# Substitutions in a Minibinder Against NifU

The target is the nitrogen fixation protein NifU from Desulfoluna, possibly a single domain of it.

Target sequence: MDHHEQNFLEQHSDEYIEMAYSYERLERVENPDGYGKRVGDCGDTVEMFLTIEEETIKHVSIQIDGCMNTIACANTVASMTEGRSLDEAWEVTPEKVAGYLKTLEEDHFHCAELSVGAFFLALNDHRQKTRNGWKKTYTH

Starting binder sequence: PSPDEVMDEFEEFLEMDEEEKEEAWPEYVALIRELILSERGYNEVLFYLSEHYGREEAERMAEELRRGQ

Structure prediction before any mutation:
Amino acid sequence: MDHHEQNFLEQHSDEYIEMAYSYERLERVENPDGYGKRVGDCGDTVEMFLTIEEETIKHVSIQIDGCMNTIACANTVASMTEGRSLDEAWEVTPEKVAGYLKTLEEDHFHCAELSVGAFFLALNDHRQKTRNGWKKTYTH
Amino acid sequence: PSPDEVMDEFEEFLEMDEEEKEEAWPEYVALIRELILSERGYNEVLFYLSEHYGREEAERMAEELRRGQ
Repeated sequence: MDHHEQNFLEQHSDEYIEMAYSYERLERVENPDGYGKRVGDCGDTVEMFLTIEEETIKHVSIQIDGCMNTIACANTVASMTEGRSLDEAWEVTPEKVAGYLKTLEEDHFHCAELSVGAFFLALNDHRQKTRNGWKKTYTH
Repeated sequence: PSPDEVMDEFEEFLEMDEEEKEEAWPEYVALIRELILSERGYNEVLFYLSEHYGREEAERMAEELRRGQ
């Protein structure tokens, strides 16, 4: 562990480090129950792939082209929402993500915004798919 | 109405042109104000406003709705 890496670990919370170095959710899912993609002004890209059963988020898979701050933020969104109902999932905010990580610098708050935005796009995608099916059922 | 049904109607409202929005707004404001009092409703309304008007304007609009304009 070099001197720069040691300073990085000392400057960040355990929560931040755990989320920044967590790679198990990094996978592409071909037929998600909800999909969201957002590209930030900085060029970072977050994709969210939701697995949803009985109005509950079973799993959140992610793909990220960006920095460790963005990885930490996206993993935090996933961690906060897995196992939660869709109603509860809408309660995630960039402020809650930053608060959990504790050491996300103010000039990287947009990484939390990007991650929550991609996640909300995925929730909306699922709702649109369900709304179309619901409308068909309603008219019969 | 359920929160999902209210949000469906709100999304349709946002797709209206400005003249239609002005005529329809009084009917939607009461529904949206009650919804926006919850954490979910606020976040969802802010999401839809951000997609149509951009984040900065959406934040101002959502706060005005919450404060009871």

Every structure, gain, loss and tie described here is a computational estimate, not a measurement.

## 1. Candidate E44->D

Binder E44, in helix 3, rests against target W90. The binder with E44->D is predicted to be a much weaker hit than the template, the best design so far. No reliable pose emerges. Aspartate keeps the charge, so side-chain length probably matters.

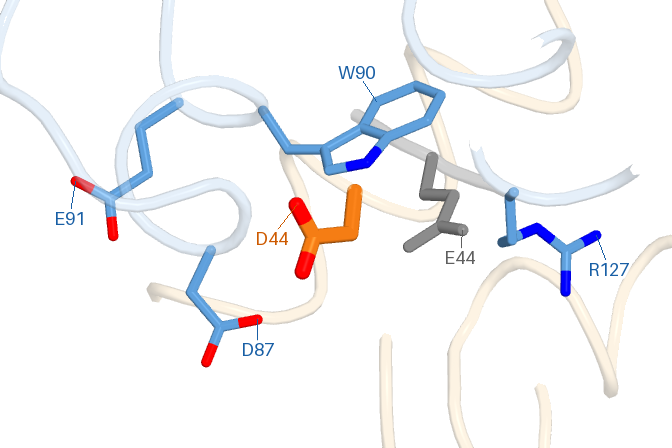
E44->D laid onto the earlier pose, with the old side chain gray, the new one orange, and target D87, W90, E91 and R127 blue. Here and below, any dashes link polar atoms that lie close in one sampled model; some don't hold up in repeat predictions, and the text doesn't count them.

## 2. Candidate R55->E

Binder R55, in helix 4, forms a salt bridge with target E113. With R55->E, the binder is predicted to bind about as tightly, and the template stays. Like charges now sit together at little apparent cost, suggesting that the bridge contributes little.

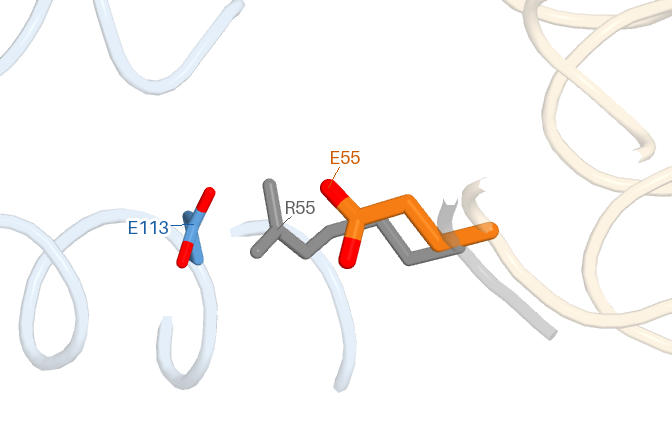
R55->E beside target E113.

## 3. Candidate Y48->V

Binder Y48, in helix 3, lies against target N124 and hydrogen-bonds to it and R127. In a word, the prediction for Y48->V is better, and by a wide margin. Valine only grazes those residues, but binder D4 and M7 now contact R127, and E44 forms a salt bridge with it. Removing the ring probably lets R127 settle among these partners. This candidate becomes the template.

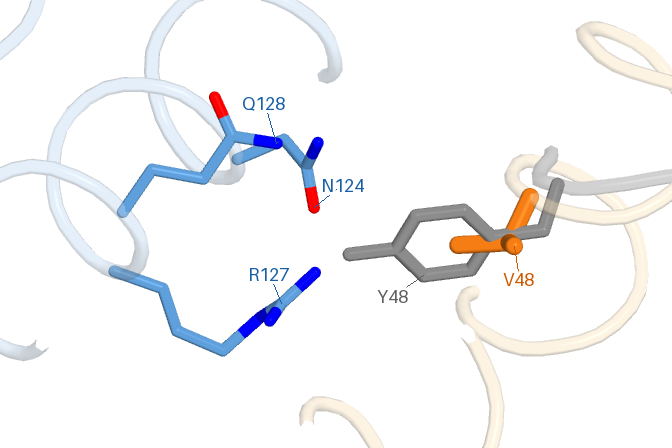
Y48->V with target N124, R127 and Q128.

## 4. Candidate N43->F

Binder N43, in helix 3, hydrogen-bonds to the backbone of target W90 and touches F120. The binder with N43->F is a far weaker predicted hit than the template. In a changed pose, phenylalanine meets target R38, W90, G117, F120 and L121, and a backbone hydrogen bond forms with N124. The ring cannot replace the amide's bond and may be too bulky for the original arrangement.

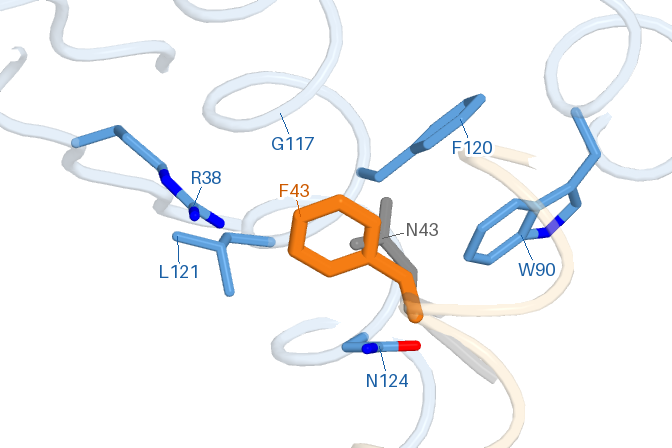
N43->F, with the old binder laid onto the new pose, near target W90, F120 and L121.

## 5. Candidate E44->M

Binder E44 now both touches target W90 and pairs with R127. With E44->M, the binder is expected to bind much less tightly. Methionine retains the W90 contact but loses the salt bridge, and binder M7 also leaves R127. The position seems to need both length and charge.

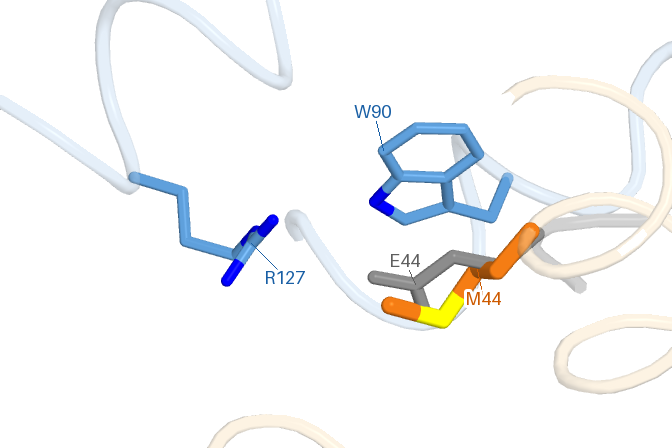
E44->M with target W90 and R127.

## 6. Candidate R40->E

Binder R40, in helix 3, lies against target D87 and W90 and forms a salt bridge with D87. Summed up, the prediction for R40->E is worse. Glutamate touches the same residues but forfeits the bridge and brings a negative charge near target E91. This acidic patch probably prefers a positive partner.

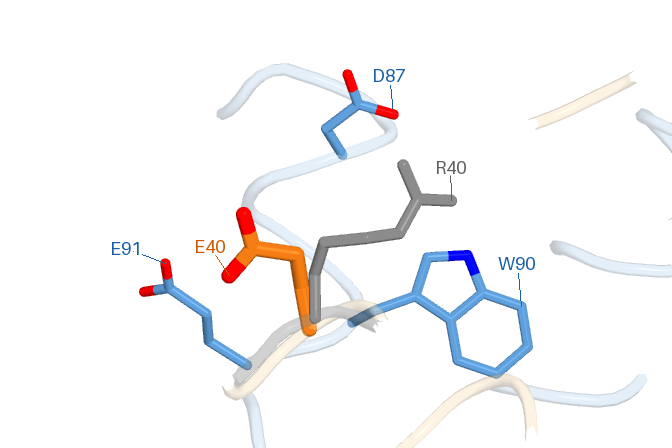
R40->E with target D87, W90 and E91.

## 7. Candidate E51->D

Binder E51, in helix 3, pairs with R38 on a target strand. The binder with E51->D is predicted to be a much weaker hit than the template. Aspartate still makes the salt bridge, so the contacts do not explain the drop.

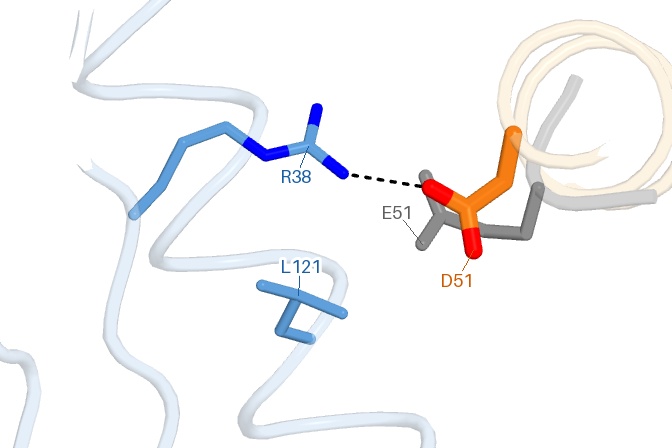
E51->D with target R38 and L121.

## 8. Candidate D8->Q

Binder D8, in helix 1, forms salt bridges with target R127 and R131 and rests on R131. With D8->Q, the modelled binder holds the target less tightly. Glutamine keeps only the packing against R131, while binder R40 comes near the like-charged R127. The longer side chain may be poorly placed to bond with R127.

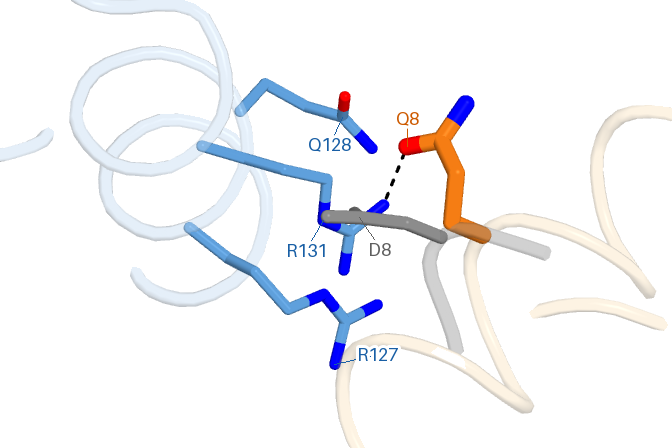
D8->Q with target R127, Q128 and R131.

## 9. Candidate F47->L

Binder F47, in helix 3, nestles against target W90, F120, L121 and N124. The computed verdict on F47->L is worse. Leucine reaches the same residues and binder E51 gains contact with L121, but the bridge from binder E44 to target R127 disappears. The larger, flat ring probably fills this mostly hydrophobic surface better.

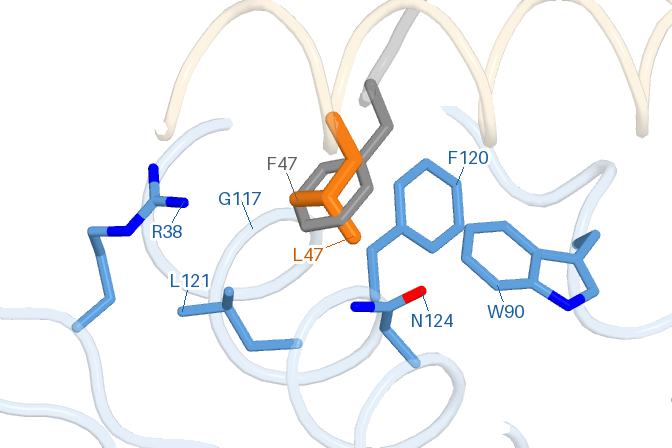
F47->L with target W90, F120, L121 and N124.

## 10. Candidate E12->D

Binder E12, in helix 1, has no lasting contact with the target. The binder with E12->D is a stronger predicted hit than the template, and replaces it. Aspartate forms salt bridges with target R131 and K135, and binder D8 now lies against R127. The shorter side chain may hold its charge in a better position.

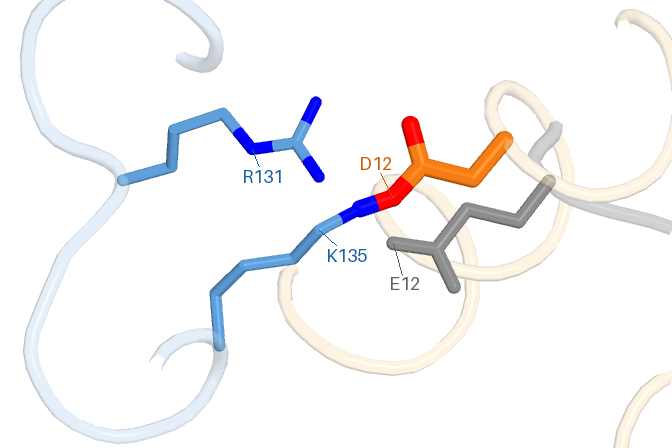
E12->D with target R131 and K135.

## 11. Candidate D8->N

Binder D8 now touches target R127 and R131, with a salt bridge to R127. With D8->N, the binder is predicted to bind more tightly, and it becomes the template. Asparagine keeps the packing and exchanges the bridge for a hydrogen bond. Since glutamine fared worse on an earlier template, a short side chain that bonds to R127 may matter more than charge.

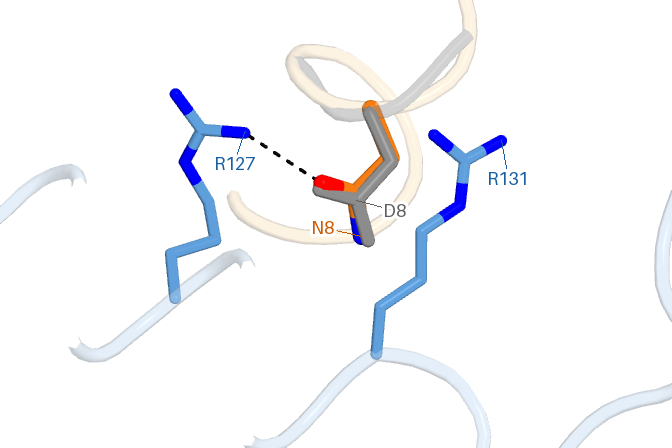
D8->N with target R127 and R131.

## 12. Candidate R40->F

Binder R40 still bridges to target D87 and lies against W90. In short, the prediction for R40->F is far worse. Phenylalanine loses those contacts and only brushes target R127, against which binder N8 no longer packs. An aromatic ring seems a poor replacement for a flexible, positive side chain here.

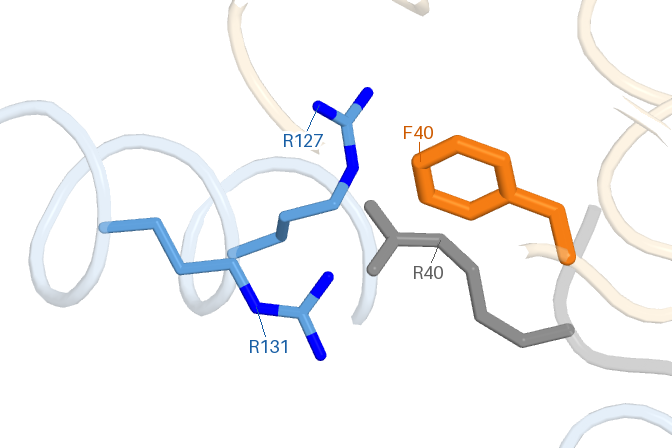
R40->F, with the old binder laid onto the new pose, near target R127 and R131.

## 13. Candidate D4->Y

Binder D4, in helix 1, touches target R127 and sits near the like-charged target E55. The binder with D4->Y is predicted to be a weaker hit than the template. Tyrosine removes that charge pairing and contacts target H126, R127 and T130, but binder N8 loses its packing on R127. The ring may disturb the arrangement around this arginine.

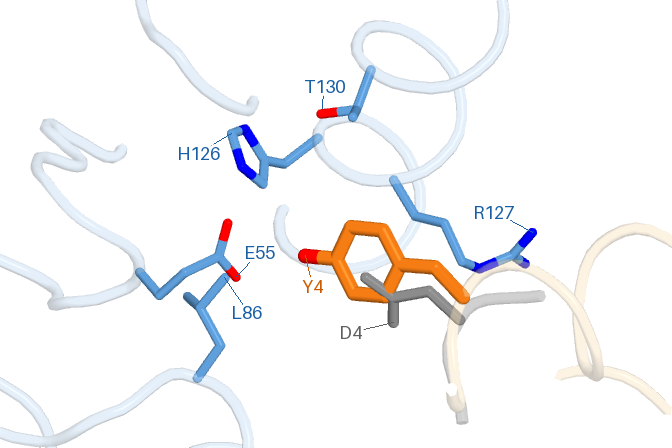
D4->Y with target E55, H126, R127 and T130.

## 14. Candidate V45->I

Binder V45, in helix 3, makes no persistent target contact. With V45->I, the binder is expected to bind about as tightly, so the template is unchanged. Isoleucine also stays clear of the target, which probably explains the tie.

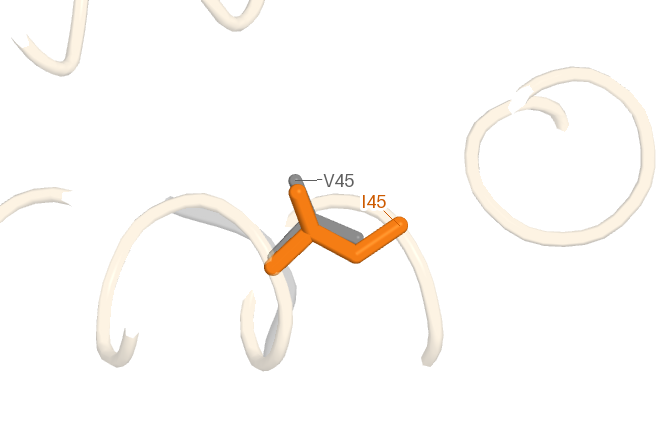
V45->I, with no target residue close enough to draw.

## 15. Candidate R40->V

Binder R40 spans target D87 and W90, pairing with the aspartate. The computed verdict on R40->V is much worse. Valine touches only D87, and binder E39 loses its packing on target E91. Every replacement for R40 loses the bridge, and those that also lose W90 fare worst, suggesting that charge and reach both count.

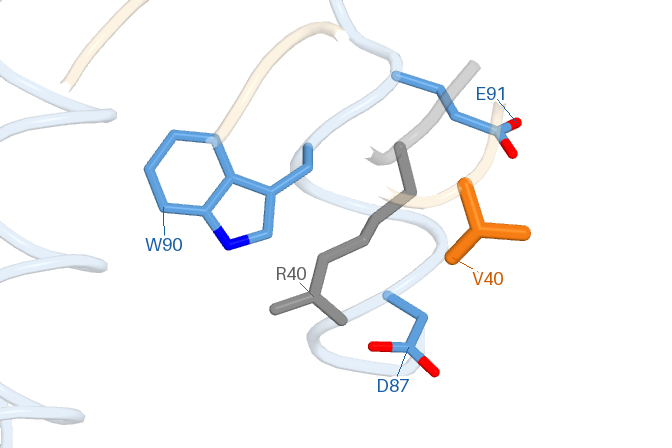
R40->V with target D87, W90 and E91.

## 16. Candidate E39->Y

Binder E39, in helix 3, forms a salt bridge with target K96 while touching the like-charged E91. The binder with E39->Y is a weaker predicted hit than the template. Tyrosine lies against both but cannot make the bridge, and binder N43 loses contact with target F120. Attraction to K96 probably outweighs repulsion from E91.

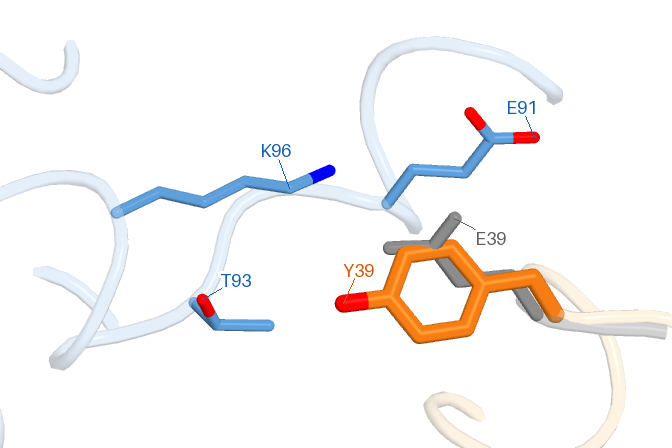
E39->Y with target E91, T93 and K96.

## 17. Candidate E44->V

Binder E44 continues to link target W90 and R127. With E44->V, the binder is predicted to bind far less tightly. Valine keeps only the W90 contact. Binder P3 meets target D87 and binder N8 hydrogen-bonds to R131, but the bridge from binder R40 to D87 is lost. Like aspartate and methionine, valine lacks glutamate's combination of length and charge, a likely reason for the drop.

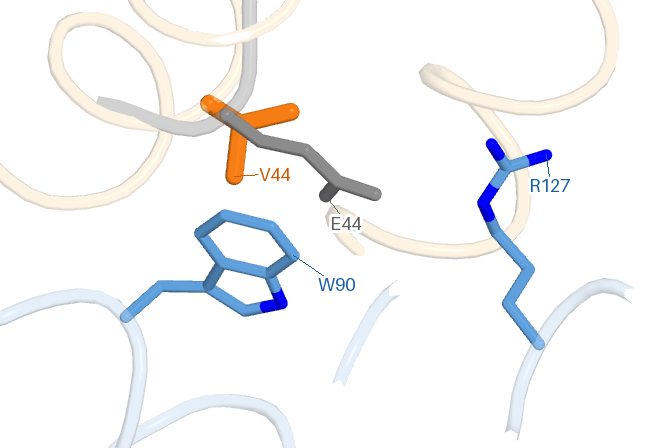
E44->V with target W90 and R127.

## The final design

The best design is candidate 11, which carries Y48->V, E12->D and D8->N. It is predicted to bind far better than the starting binder, with a confidently modelled interface.

Final binder sequence: PSPDEVMNEFEDFLEMDEEEKEEAWPEYVALIRELILSERGYNEVLFVLSEHYGREEAERMAEELRRGQ

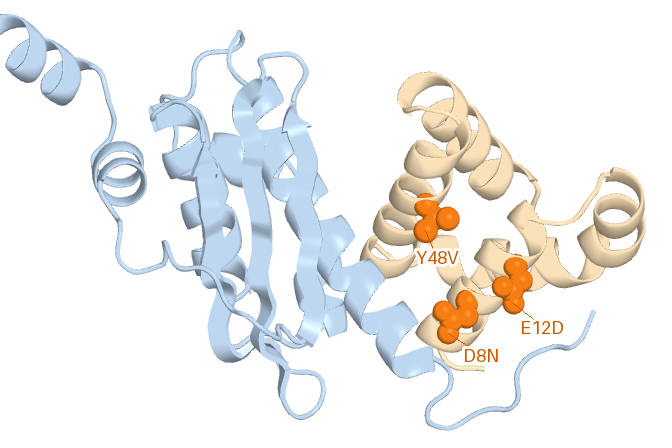
The final complex, with the target pale blue, the binder pale orange, and side chains that differ from the start as orange spheres.

## What this target wants from a binder

The predictions favor an aromatic center flanked by well-placed polar groups. On binder helix 3, F47 covers target W90, F120 and L121, while the small amide of N43 bonds to the W90 backbone. Position 40 favors a long, positive side chain for target D87. Glutamates at binder positions 39, 44 and 51 pair with target K96, R127 and R38, respectively.

Around target R127 and R131, the predictions favor compact side chains on the binder: valine at 48, asparagine at 8, and aspartate at 4 and 12. Binder M7 and E11 also contact R127, though neither is varied. Positions 45 and 55 tolerate the substitutions tried.

The predictions argue against aromatic rings at binder positions 4, 39, 40, 43 and 48, a negative charge at 40, glutamine at 8 and leucine at 47. They also disfavor removing the charge at 44 or shortening the glutamate at 44 or 51.